Fitting a helical minibinder to a KCTD21-like protein

A surface that mixes exposed hydrocarbon with carboxylates asks a binder to cover the oily side chains while leaving the acids access to water or a polar partner. This site on the BTB/POZ domain-containing protein KCTD21-like, from Ptychodera flava, posed that problem to a 92-residue minibinder. All structures and outcomes here were computed, and none was measured.

Target sequence: MEQKMKTTVGDMVRLDVGGKMYTTSLTTLTRYPDSMLGAMFSGRVPVLTDNNGTYLIDRDGELFRYVLNFLRTSQLCLPEEFIDYGLLICGADFYQLDALKEDVIQTLKYVKAEHKRQLLETTLTK

Starting binder: MLSRRERRRRDRREARQIAQRLRRLLAIVRARIRRADSRRARRFYRFLRNAIQNLLRLAERGRASVEQLREESREFFRAFVQTLRRIRREAR

Here is the predicted structure of the unmutated complex.
């Protein structure tokens, strides 16, 4: 018999985030107990599963990779060409990951300051 | 005994009624977020808001059966009551 509401300890958990599939451990998902994922996977709030036991989250699936990496490493790692800062801030807010949200905000501030410096340098060195 | 067609009609009607009750709960939870007097209370109400929104969006996309909506709705109302009791205990 399949367990629907409760994932097994130490087993891999399957997620469908906005149509994109992810597999990770329960330990990773609950690393931040005061996050939305911590609440969902500790049973404090319900989360829907499909018939295969995949947990369903109706959020941006592409950006979830950065959320998941933060849960794994406690570090924000973005590619140099990353542009979706506003969307990732909204995602971090939904997941109630305060440390991630703050890290994205600070990275955006740094990127904006660097862009302004580069623009001024280019204008002055024409 | 209801036919399959009659059962599907009743199920769709029940699903709409459940979703309506969840939207009413969502409005209450949203008002509680605006009036919350502590960060801890606000955090718990935001968990409920986000989880109810997730279920409602999945239901709108056809990803939730009436049986799932019925069971999850019961759990959300239970979680809401538990949250209220915790907040009242902490507030005095």
């Amino acid at each position: 018999m399949e367990q629907k509401m409760k994932t097994t300890v130490g087993d891999m958990v399957r997620l469908d985030v906005g149509g994109k599939m992810y597999t990770t451990s329960l330990t990773t998902l609950t690393r931040y107990p005061d996050s939305m994922l911590g609440a969902m996977f500790s049973g404090r709030v319900p989360v829907l599963t499909d018939n295969n036991g995949t947990y369903l989250i109706d959020r941006d699936g592409e950006l979830f990779r950065y959320v998941l990496n933060f849960l794994r490493t406690s570090q924000l790692c973005l590619p140099e060409e990353f542009i979706d800062y506003g969307l990732l801030i909204c995602g971090a807010d939904f997941y109630q990951l305060d440390a991630l949200k703050e890290d994205v905000i600070q990275t955006l501030k740094y990127v904006k300051a660097e862009h302004k410096r580069q623009l001024l340098e280019t204008t002055l060195t024409k | 005994m209801l036919s399959r067609r009659e059962r599907r009609r009743r199920d769709r009607r029940e699903a709409r009624q459940i979703a309506q009750r969840l939207r009413r709960l969502l409005a209450i939870v949203r008002a509680r977020i605006r009036r919350a007097d502590s960060r801890r209370a606000r955090r718990f109400y935001r968990f409920l808001r986000n989880a109810i929104q997730n279920l409602l969006r999945l239901a709108e996309r056809g990803r939730a059966s009436v049986e799932q909506l019925r069971e999850e709705s019961r759990e959300f109302f239970r979680a809401f009551v538990q949250t209220l009791r915790r907040i009242r205990r902490e507030a005095r």

Each round altered the parent sequence, meaning the best design so far. Residues belong to the binder unless identified as the target's.

Round 1 made Arg63Asn in a loop, where arginine formed a salt bridge with target Asp16 and rested on target Leu56. Relative to the parent sequence, the change was predicted to strongly disfavor complex formation. Asparagine lost the bridge and only grazed the leucine, suggesting that arginine's reach, charge or both mattered.

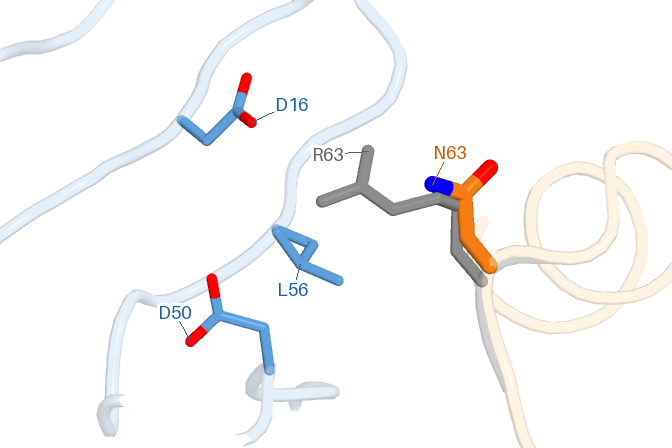
Arg63Asn near target Asp16 and Leu56, with the old side chain gray, the new one orange and target residues blue. Only one of the repeated predictions is pictured each time, with dashes for its possible hydrogen bonds; the discussion ignores those that don't recur across predictions.

Round 2 combined Asn50His, Leu55Phe, Gln68Glu and Phe76Glu across helices 2 and 3. Asn50 had touched target Met36, Phe94 and Gln96, Leu55 and Gln68 target Leu48, and Phe76 target Pro46. Modelling suggested a less potent binder than the parent. The pose shifted, and hydrogen bonds from positions 50 and 68 to target Gln96 and Thr49 disappeared. A salt bridge from Glu76 to target Lys6 apparently could not compensate.

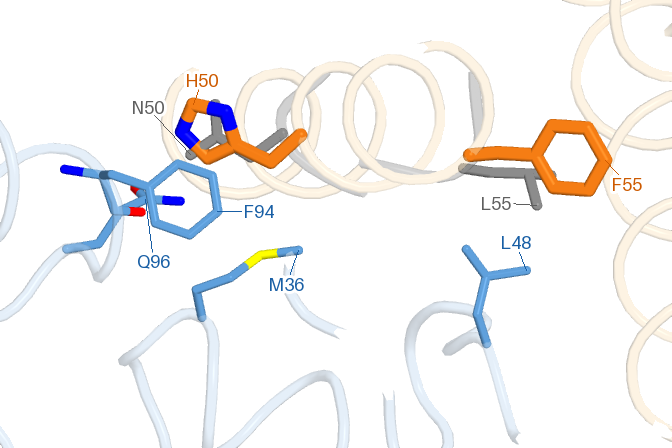
Asn50His and Leu55Phe with target Met36, Leu48, Phe94 and Gln96.

Round 3 placed Gln68Glu, Glu72Tyr, Thr83Val and Ile87Ala in helix 3. Gln68 and Glu72 had lain against target Leu48, while the others had no lasting contact. The predicted interaction kept about the parent's strength. Tyr72 spread across target Pro46, Val47 and Leu48, perhaps offsetting the lost hydrogen bond from position 68 to the backbone of target Thr49.

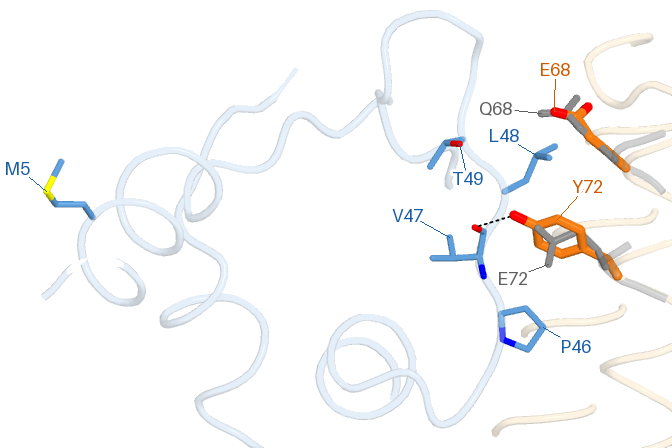
Glu72Tyr and Gln68Glu beside target Pro46, Val47, Leu48 and Thr49.

Round 4 tried Phe47Met in helix 2, where the ring lay among target Asp34, Ser35, Met36, Ala39 and Gln96. In the model, this seemed to favor complex formation, and the variant became the parent sequence. Methionine kept most of the packing, while Arg43 took over that against target Gln96. A flexible side chain may fit this partly polar patch better than a rigid ring.

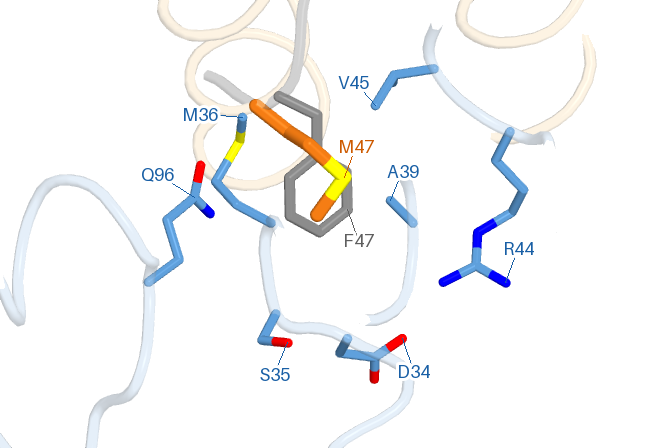
Phe47Met among target Asp34, Ser35, Met36, Ala39 and Gln96.

Round 5 made Leu58Glu in helix 2, replacing a side chain nestled against target Leu48, Leu56 and Asp58. The binder was predicted to be far less potent than its parent and could not be placed reliably. A carboxylate here would probably shed water at a high cost and be repelled by the target's aspartate.

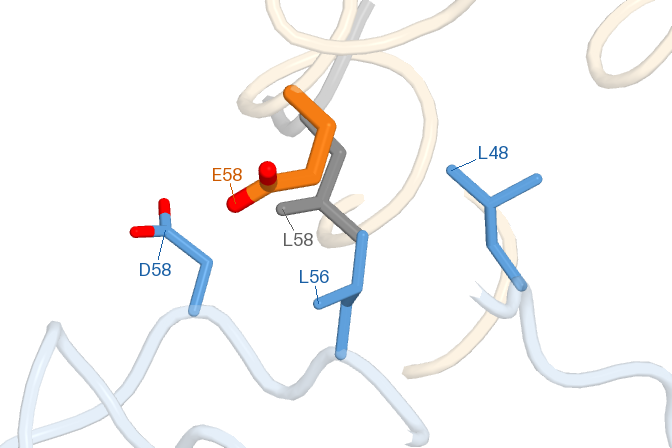
Leu58Glu, overlaid on the parent's pose, with target Leu48, Leu56 and Asp58.

Round 6 introduced Arg40Met in helix 2, where arginine paired with target Asp34. The computed interaction remained about as strong as the parent's, and the change was not kept. Methionine found no steady partner, so the salt bridge seemed dispensable, as ion pairs often are when water competes for them.

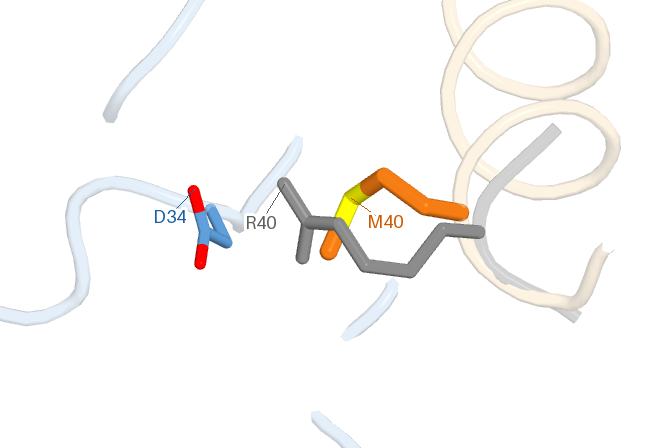
Arg40Met beside target Asp34.

Round 7 joined Leu48His, Leu55Ile, Leu58Asp and Ala64Pro. The binder's Leu48 had no stable contact, whereas the other three all touched the target's Leu48. The set was predicted to disfavor complex formation sharply, and no dependable binding arrangement emerged. Another acid at position 58 was a plausible cause, though the other changes could have contributed.

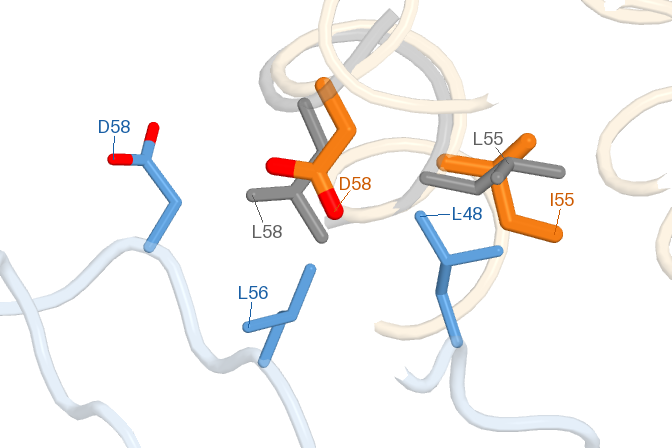
Leu58Asp and Leu55Ile, overlaid on the parent's pose, with target Leu48, Leu56 and Asp58.

Round 8 brought Arg57Ser, Arg61Lys, Glu72Leu and Arg92Gln. Arg57 and Arg61 had paired with target Asp58, with Arg57 also close to target Arg59. Glu72 had only skimmed the target, and the terminal Arg92 had no steady partner. Modelling suggested a more potent binder, which became the parent sequence. Ser57 hydrogen-bonded to target Asp58, Lys61 preserved the salt bridge, and Leu72 settled on target Leu48. Less charge repulsion and better hydrophobic cover may both have helped, but no change was tested alone.

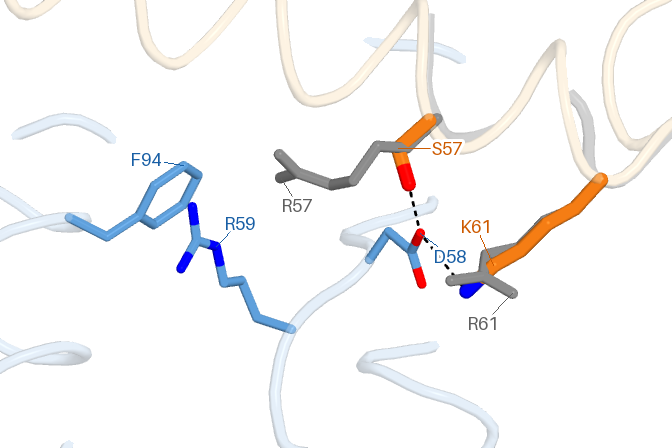
Arg57Ser and Arg61Lys near target Asp58 and Arg59.

Round 9 tested Arg43Gln in helix 2. Arginine had hydrogen-bonded to the target backbone at Asp34 and Gln96 and paired with target Asp98. The predicted interaction roughly held its strength. Glutamine retained only a bond from its own backbone to target Gln96, so the elaborate arginine network apparently added little.

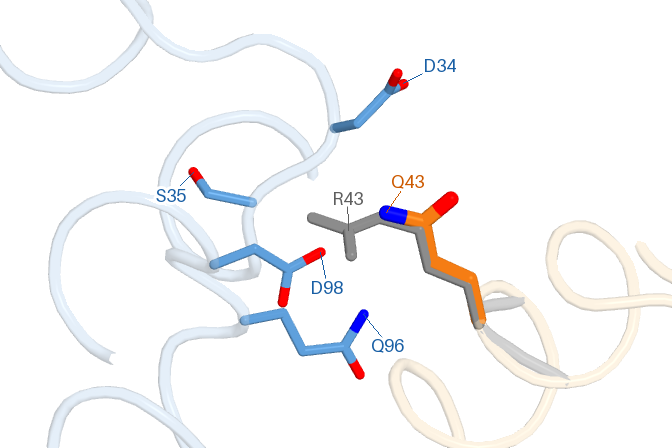
Arg43Gln with target Asp34, Gln96 and Asp98.

Round 10 made Ala64Gly in the loop, removing a methyl group that touched target Leu48. Modelled complex formation seemed essentially unaffected. Glycine hardly reached the leucine, and Arg63 lost its bridge to target Asp16, suggesting that this bridge alone did not explain round 1.

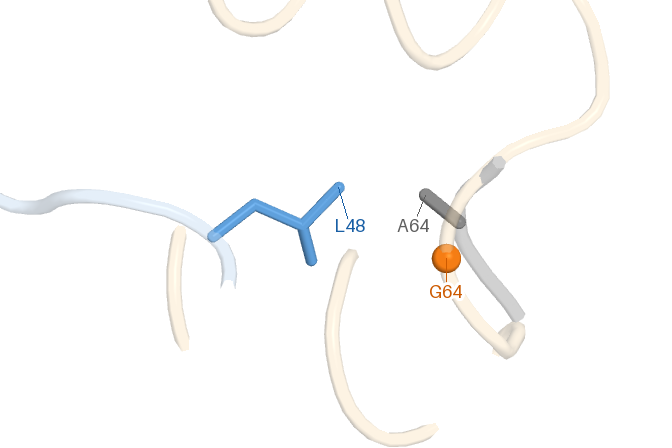
Ala64Gly beside target Leu48.

Round 11 combined Arg8Glu, Arg40Ala, Ala51Gly and Glu75Arg. Arg8 in helix 1 had no lasting contact, while the others met target Asp34, Val45 and Pro46, respectively. The binder was predicted to be about as potent as its parent. Ala40 lost the salt bridge and Gly51 made only faint contact, but Arg75 stayed on the proline and Phe76 reached target Val45, possibly compensating.

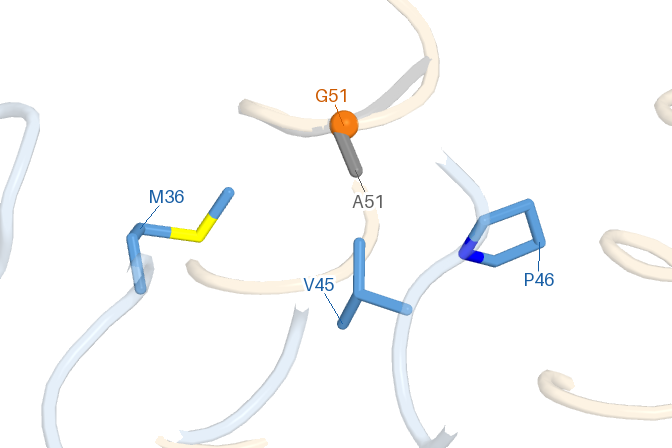
Ala51Gly near target Met36, Val45 and Pro46.

Round 12 tried Lys61Leu at the end of helix 2, where lysine paired with target Asp58. The computed interaction kept roughly the parent's strength. Leucine scarcely met the aspartate, implying that this ion pair was also optional. The round 8 design remained the parent.

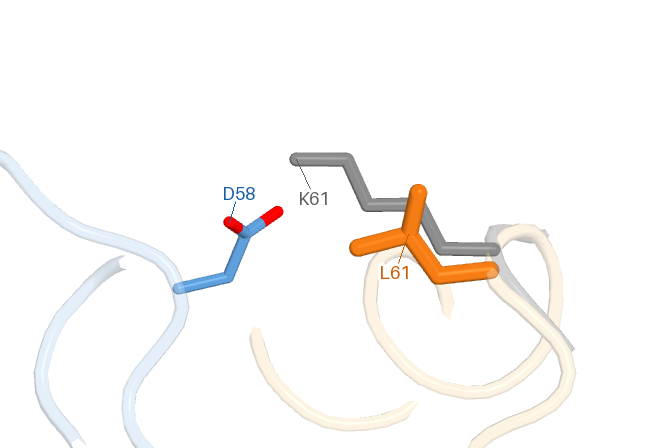
Lys61Leu beside target Asp58.

Round 13 introduced Arg40Thr, Asn54His, Ala64Glu and Glu71Ile. Asn54 in helix 2 had hydrogen-bonded to the target backbone at Leu56 and Asp58. Arg40 had met target Asp34, Ala64 target Leu48, and Glu71 nothing consistently. The set was predicted to strongly disfavor complex formation. His54 reached target Phe94 but lost the bond to target Leu56, which Leu58 also stopped covering. The bulkier histidine may have disturbed the fit, although placing the charge of Glu64 against target Leu48 could also have been costly.

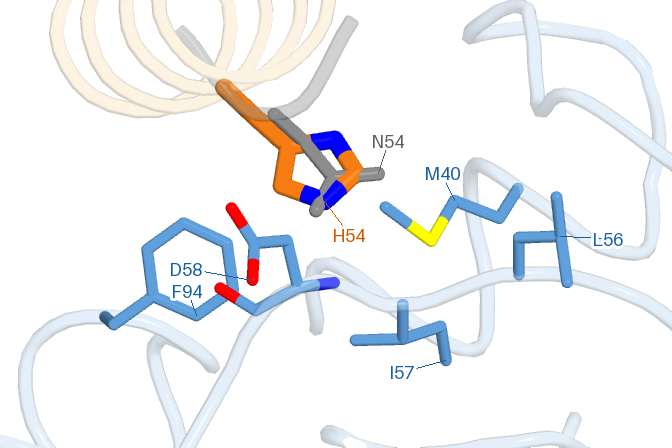
Asn54His with target Leu56, Asp58 and Phe94.

Round 14 made Leu58Glu, Arg63Glu, Glu75Phe and Arg86Tyr. Leu58 and Arg63 had shared target Leu56, Glu75 had touched target Pro46, and Arg86 had sat near the like-charged target Arg44. Modelling indicated a far less potent binder with no trustworthy placement. Leu58Glu had done as much alone, and a new acid near target Asp16 may have added repulsion.

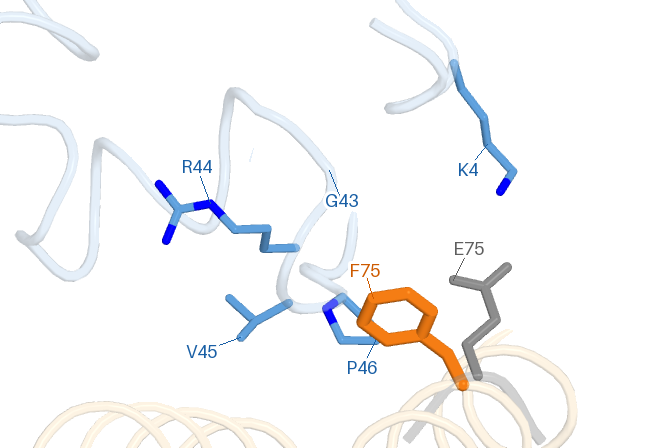
Glu75Phe, overlaid on the parent's pose, with target Arg44, Val45 and Pro46.

Round 15 grouped Leu55Ile, Gln68Tyr, Glu71Gln and Phe76Tyr. Leu55 and Gln68 had rested on target Leu48 and Phe76 on target Pro46, while Glu71 had no regular partner. The predicted interaction lost much of the parent's strength. Tyr68 and Tyr76 hydrogen-bonded to target Thr49 and Pro46, but Ala51 and Ala64 lost their packing. These contacts did not readily explain so large a decline.

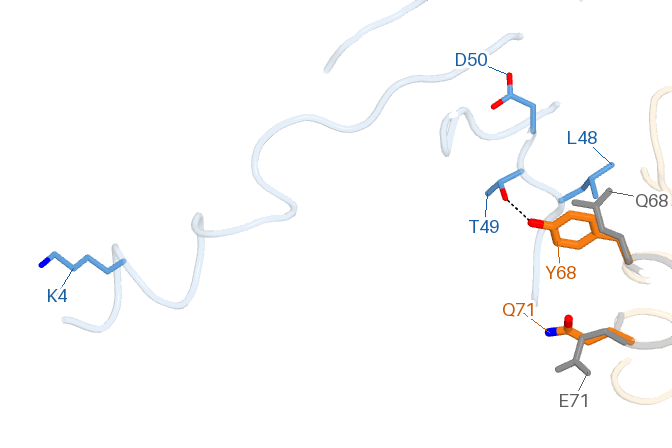
Gln68Tyr and Glu71Gln near target Lys4, Leu48 and Thr49.

Round 16 tested Leu58Arg at the leucine lying against target Leu48, Leu56 and Asp58. The change was predicted to heavily disfavor complex formation. Arginine still touched both target leucines but formed no salt bridge with the aspartate, and contacts made by Ala51, Lys61 and Arg63 fell away. Since either charge fared poorly, this position probably needed a nonpolar side chain.

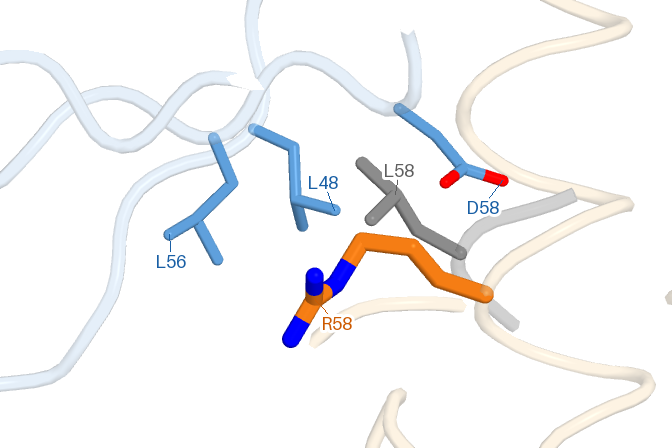
Leu58Arg with target Leu48, Leu56 and Asp58.

The best design was therefore the one from round 8, carrying Phe47Met, Arg57Ser, Arg61Lys, Glu72Leu and Arg92Gln. It was predicted to bind far better than the starting binder, with a confidently modelled interface.

Final binder: MLSRRERRRRDRREARQIAQRLRRLLAIVRARIRRADSRRARRFYRMLRNAIQNLLSLAEKGRASVEQLRELSREFFRAFVQTLRRIRREAQ

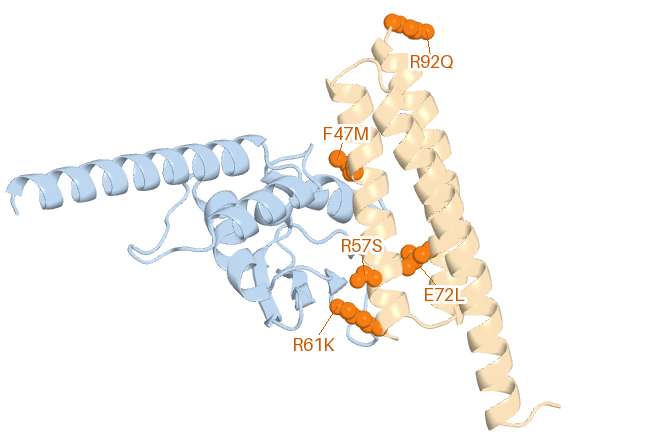
The whole final complex, with the target pale blue, the binder pale orange and side chains that differ from the start as orange spheres.

For this target, the predictions favor hydrophobic cover supported by compact polar groups. The clearest preferences are leucine at position 58 against target Leu48 and Leu56, flexible methionine at 47 against target Met36 and Ala39, and long, cationic arginine at 63 beside target Leu56 and Asp16. Evidence from grouped changes is less certain, but supports asparagines at 50 and 54 for bonding to the target backbone, a small neutral residue at 57, leucines at 55 and 72 around target Leu48, and phenylalanine at 76 on target Pro46.

The salt bridges from positions 40, 43 and 61 each appear dispensable, though they were never all removed together. The predictions argue most firmly against either charge at 58 and against shortening Arg63 to asparagine, and more tentatively against bulk at 54 or polar replacements at 76.